# Reshaping a minibinder's interface with a Nocardia sigma factor

## The starting design

The starting design was a helical minibinder of 92 residues. Its target was a sigma factor from Nocardia, or possibly one domain of it.

Target sequence: MDGGTSALHRAVDAAARGDGDALGALLEQVRPFVTRYCRARLGTGPADAVATGICADLLTALPRFRESGGSFLAFAYRIASRTVADVLRRRGASSPEPLGELPESQREVLVLRLVLGLSADETARALHTTIGVVRVTQHRALDTLRTTLAA

Starting binder sequence: MLSDALQEKFKSLSPDMRTLLVISIIFRFYDKFDDDQFNEVVKRVFKILDDFDPDNLEDFFEDLYRVLEDVFGDNFGDIDLDEEFERYFERL

Modelled complex:
Amino acid sequence: MDGGTSALHRAVDAAARGDGDALGALLEQVRPFVTRYCRARLGTGPADAVATGICADLLTALPRFRESGGSFLAFAYRIASRTVADVLRRRGASSPEPLGELPESQREVLVLRLVLGLSADETARALHTTIGVVRVTQHRALDTLRTTLAA
Amino acid sequence: MLSDALQEKFKSLSPDMRTLLVISIIFRFYDKFDDDQFNEVVKRVFKILDDFDPDNLEDFFEDLYRVLEDVFGDNFGDIDLDEEFERYFERL
């Protein structure tokens, strides 16, 4: 497990220096993550183009991530979520159902936990909160989803 | 059918964790359906989870597999549910 984290950090460092193989490896890991997030928030039509743009932004931002430290997936989430929010605002649109009617905090917890498959700990790090808050919010989000779909 | 060991592990989860696990598997395939199909699948799965009887795991998993087969169609045989459940147990 620690080897995977070290390998990711080495890939980020090498990609920031222009190593094409490291860049490719990093993109292979992050692109599915970003694409699934975009599909969940935007629907399948616009998502792939937006995801491509987010991946390009991530590559441009690699030096900033290296200076900050922390989780690369949390960093990727912050760029993706900001970009998607901007896209939805410009279109005057909301996320597709069933997630689109959830309050923002509930939606983001379910997207990270269910769509992206992050653990409670990884989700807490991405949202800058605690595991306890994640679990309470998850419970509320699942109840909201159940109630909405039963109607 | 899910292995006996994994069925017992699933049975031992709290209701919230059982819901999280099963719904997570469905959401992994979120982009394979239009919104109406996906909403109907999730609704059917919530109903099956609400009716969960720990003394009758066979009926529960038969109902769940039927929903998954209806959803995934010809691709259902390609899905290894033992692997999916193990993946999500690790992430609860």

All structures and binding effects described here came from computational models of the complex, not from experiments.

The binder sat on the target mainly through helices 2 and 3. From helix 2, Thr19, Leu20, Ile23 and Phe27 lay along a largely nonpolar surface that included the target's Leu99, Leu114, Val115, Leu142 and Leu145. From helix 3, Val42, Lys43 and Phe46 gathered around the target's Leu149. Polar contacts came from the binder's Asp16, Asp31 and Asp50, and from Arg91 in helix 6.

Each mutant carried one edit and was compared with the template, the best design up to that point.

## The binder's acidic contacts

The binder's Asp16, which hydrogen-bonded to the target's His139 and rested against it, was changed to Glu. Predicted binding was about the same, so the template stayed. Glu16 still touched His139 but made no hydrogen bond, suggesting that this bond contributed little.

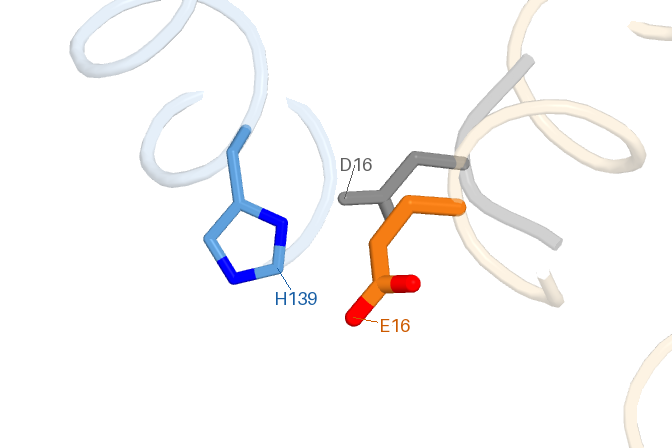
Asp16 to Glu beside the target's His139, with the old side chain in gray, the new one in orange and target residues in blue. Dashes in these pictures mark polar contacts in a single prediction; the text follows the consensus of the predictions, so the two can differ.

Asp50 to Glu lengthened the helix 3 residue that formed a salt bridge with the target's Arg146. This mutant ranked level with the template and was not kept. Glu50 only grazed Arg146, so the salt bridge seemed dispensable, perhaps because water competes well for such charges.

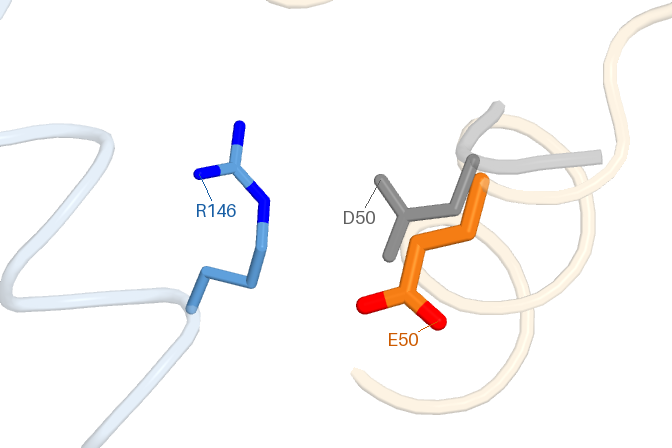
Asp50 to Glu, shown with the target's Arg146.

## The central surface and the loop beside it

Phe46 to His replaced the helix 3 ring that lay against the target's Leu145, Arg146 and Leu149. The result was a large predicted loss, and the mutant could not be placed reliably on the target. Histidine is smaller and more polar than phenylalanine, and probably made a poor partner for the leucines.

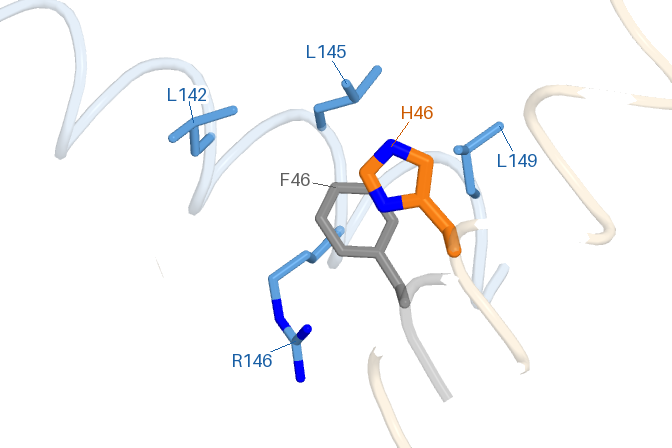
Phe46 to His, with the target's Leu142, Leu145, Arg146 and Leu149.

The binder's Arg91 formed a salt bridge with the target's Glu122 and hydrogen-bonded to the backbone of Gly117, while its own backbone bonded to the target's Arg113. Changing Arg91 to Phe was predicted to diminish binding. The ring settled against the target's Leu118 and Ser119, and the bond to Arg113 survived, but the links to Glu122 and Gly117 disappeared. The binder's Ile23 and Leu92 also lost contacts. Nonpolar packing apparently could not replace arginine's charge and hydrogen bonding.

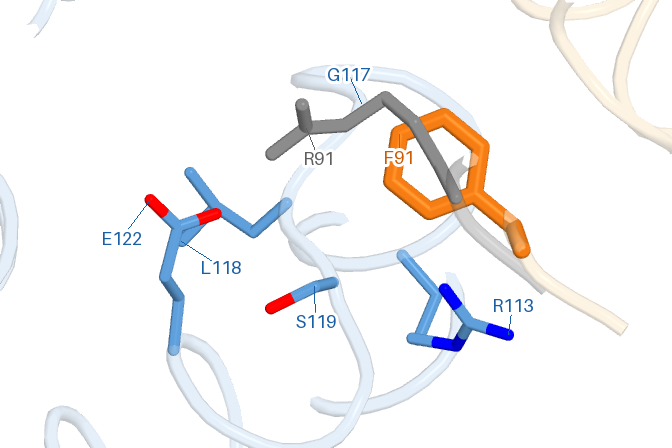
Arg91 to Phe, with the target's Arg113, Gly117, Leu118, Ser119 and Glu122.

In helix 2, Ile23 touched the target's Leu114, and the edit Ile23 to Val shortened it by one carbon. Predicted binding was essentially unchanged, and Ile stayed. Val23 still reached Leu114, so the missing methyl group had probably added little.

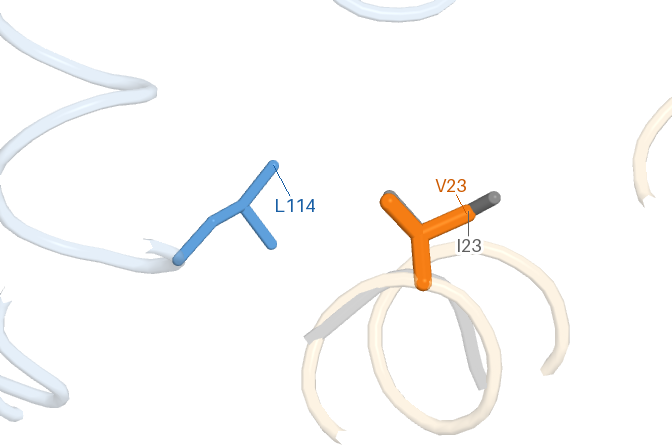
Ile23 to Val beside the target's Leu114.

Arg91 to Pro returned to the binder residue linked to the target's Arg113, Gly117 and Glu122. This mutant ranked far worse, and its binding position was uncertain. Like phenylalanine, proline cannot make arginine's side-chain bonds. It also lacks a backbone NH and may have distorted helix 6, which could explain the heavier penalty.

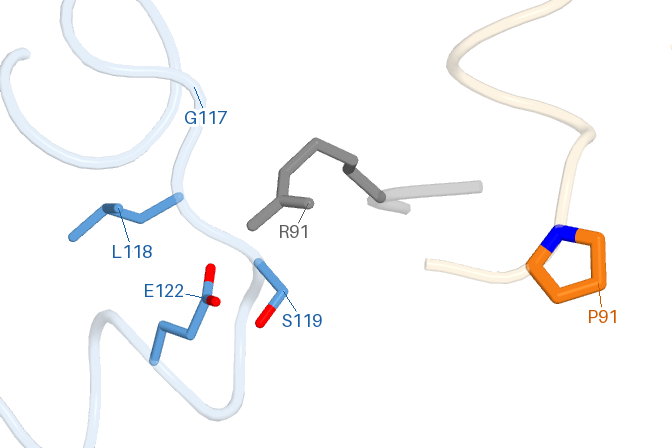
Arg91 to Pro, laid onto the earlier design's pose, with the target's Gly117, Leu118, Ser119 and Glu122.

Phe46 to Arg put a positive charge in place of the ring that contacted the target's Leu145, Arg146 and Leu149. Predicted binding was weaker, and the binder docked differently. Arg46 now hydrogen-bonded to the backbone of the target's Val115, touched Gly117 and came close to the like-charged Arg36. Together with the histidine result, this suggested that the original pose needed a nonpolar side chain here.

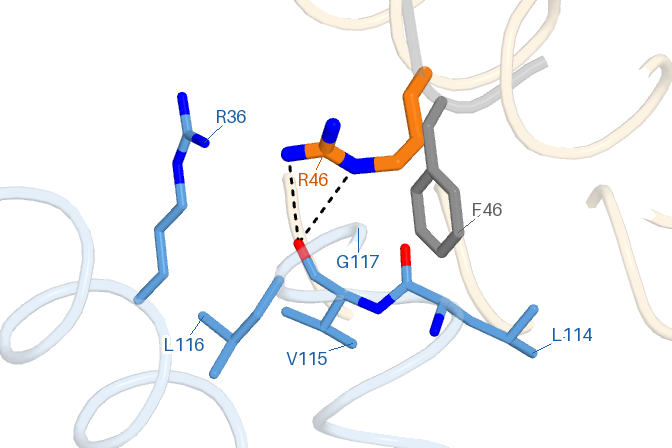
Phe46 to Arg, with the old binder laid onto the new pose and the target's Arg36, Leu114, Val115, Leu116 and Gly117 drawn.

The binder's Phe27 spanned the target's Leu99, Leu114, Val115 and Leu145. Editing Phe27 to Ile gave a predicted loss, and no dependable arrangement of the complex emerged. Isoleucine is also hydrophobic, so the likely problem was shape: a shorter, branched side chain may not bridge these residues as a broad ring does.

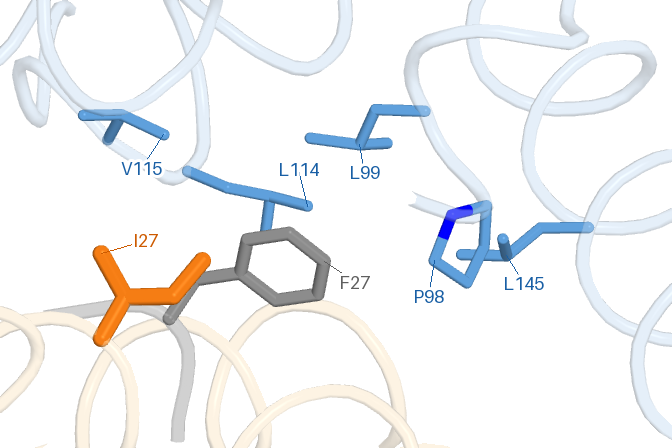
Phe27 to Ile, with the target's Pro98, Leu99, Leu114, Val115 and Leu145.

## Around the target's Leu149 and Pro98

Val42 to Leu enlarged a helix 3 residue that rested on the target's Leu149. Predicted binding was improved, and this mutant became the template. Leu42 kept the same partner, while the binder's Asn39 lost contact with the target's Pro98. The contacts alone did not explain the gain, though leucine may have fitted more snugly and generally suits helices better than valine.

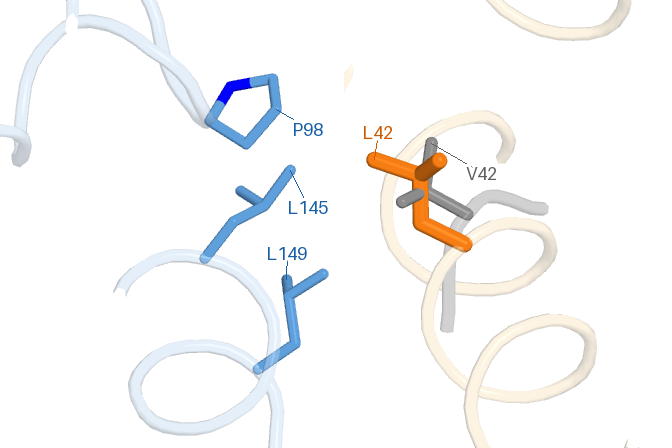
Val42 to Leu, with the target's Pro98, Leu145 and Leu149.

In the new template, Tyr30 of helix 2 leaned on the target's Ala40. The edit Tyr30 to Gln was predicted to boost binding and was carried forward alongside Leu42. Gln30 lay only lightly against the target's Glu97 and Pro98. Elsewhere, the binder's Thr19 picked up contact with the target's Leu142, and Leu20 with Arg113 and Leu114. The binder's Asp31 and Leu92 let go of the target's Arg39 and Arg135, respectively. Removing the bulky ring may have let helix 2 settle closer to the nonpolar surface.

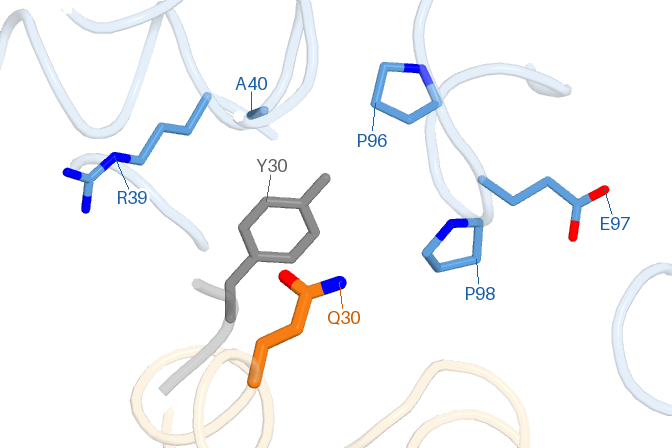
Tyr30 to Gln, with the target's Arg39, Ala40, Pro96, Glu97 and Pro98.

## Helix 2 along the target's Leu114 and Gln138

The binder's Leu20, now nestled against the target's Arg113, Leu114 and Gln138, was changed to His. The mutant ranked worse. His20 hydrogen-bonded to Gln138 but left the other two partners, and the binder's Ile23, Phe27 and Asn39 also lost contacts. A new hydrogen bond apparently did not make up for leucine's nonpolar fit.

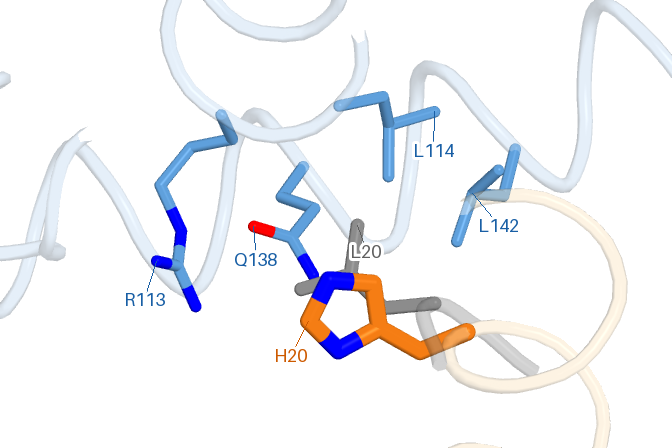
Leu20 to His, with the target's Arg113, Leu114, Gln138 and Leu142.

Met17 to Phe altered a binder residue that only brushed the target's Arg113 and Gln138. Predicted binding was reduced, although Phe17 gained contact with the target's Arg135. The contacts offered no clear reason for the loss.

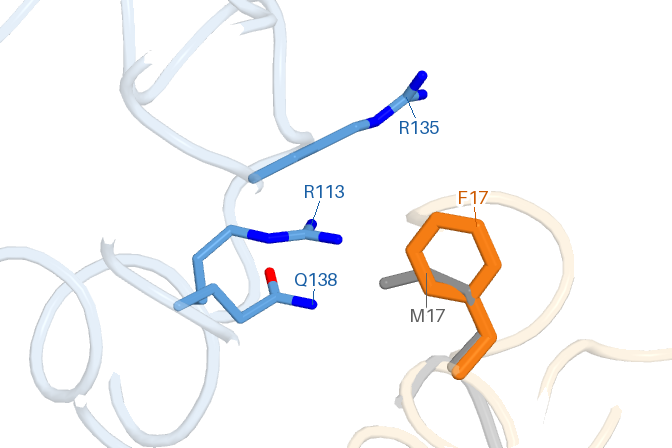
Met17 to Phe, with the target's Arg113, Arg135 and Gln138.

Leu20 to Asn placed a small amide where leucine met the target's Arg113, Leu114 and Gln138. Predicted binding was much weaker. Asn20 touched the target's Leu142 instead, while the binder's Asp16 lost its packing against His139 and Phe27 parted from Pro98. Again, a polar side chain seemed to unsettle this part of helix 2.

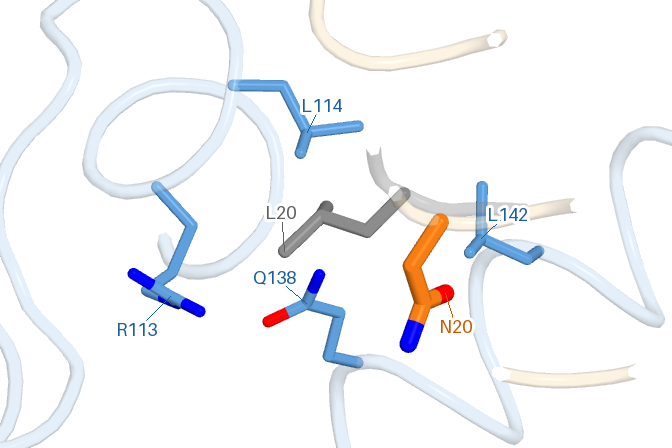
Leu20 to Asn, with the target's Arg113, Leu114, Gln138 and Leu142.

Ile23 to Leu changed the branching, but not the size, of the binder residue facing the target's Leu114. This brought a predicted gain, and Leu23 joined Leu42 and Gln30 in the template. It still contacted Leu114, and the binder's Asp16 now reached the target's Leu142. Since valine had made no difference earlier, shape may have mattered more than bulk: valine and isoleucine both branch next to the backbone, whereas leucine branches farther out.

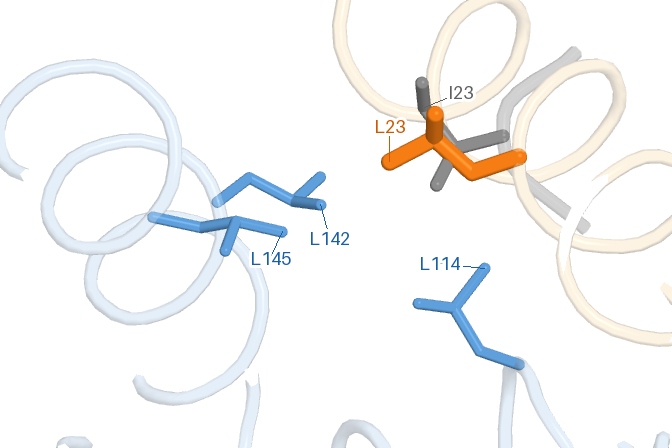
Ile23 to Leu, with the target's Leu114, Leu142 and Leu145.

Leu20 to His was then tried on this template, where Leu20 still contacted the target's Arg113, Leu114 and Gln138. This time the mutant ranked far worse. His20 retained those partners, though without a hydrogen bond, and the binder's Phe27 gained contact with the target's Val115. However, the binder's Asp16 left Leu142, and Arg91 lost its backbone bond to Arg113. Histidine may have paid the cost of burying a polar ring without a bonding partner.

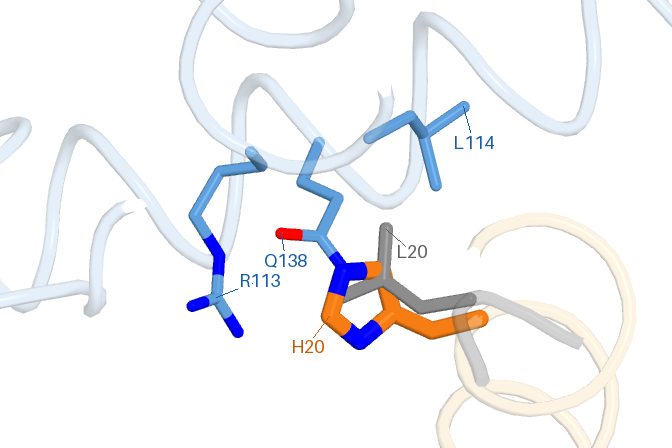
Leu20 to His in the Leu23 template, with the target's Arg113, Leu114 and Gln138.

## The resulting complex

The best design combined Val42 to Leu, Tyr30 to Gln and Ile23 to Leu.

Final binder sequence: MLSDALQEKFKSLSPDMRTLLVLSIIFRFQDKFDDDQFNEVLKRVFKILDDFDPDNLEDFFEDLYRVLEDVFGDNFGDIDLDEEFERYFERL

It ranked far better than the start, and its interface was predicted with confidence. In this model, the binder's Gln30 hydrogen-bonded to the backbone of the target's Glu97, and Leu42 touched both Pro98 and Leu149.

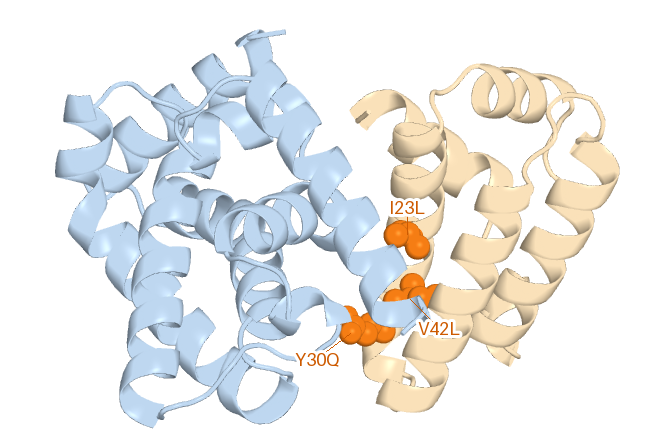
The whole final complex, with the target in pale blue, the binder in pale orange and the side chains that differ from the start as orange spheres.

## What this target wants from a binder

The predictions favor a nonpolar core on binder helices 2 and 3. They favor phenylalanine at position 27, over the target's Leu99 and Leu114, and at position 46, against Leu145 and Leu149. Leucine is preferred at positions 20 and 23, beside the target's Leu114, and at position 42, beside Leu149.

Around that core, they favor arginine at binder position 91, where it reaches the target's Glu122 and Gly117, and glutamine over tyrosine at position 30. Aspartate and glutamate appear interchangeable at positions 16 and 50.

The predictions argue against polar or charged side chains at binder positions 20 and 46, isoleucine at 27, phenylalanine at 17, and phenylalanine or especially proline at 91.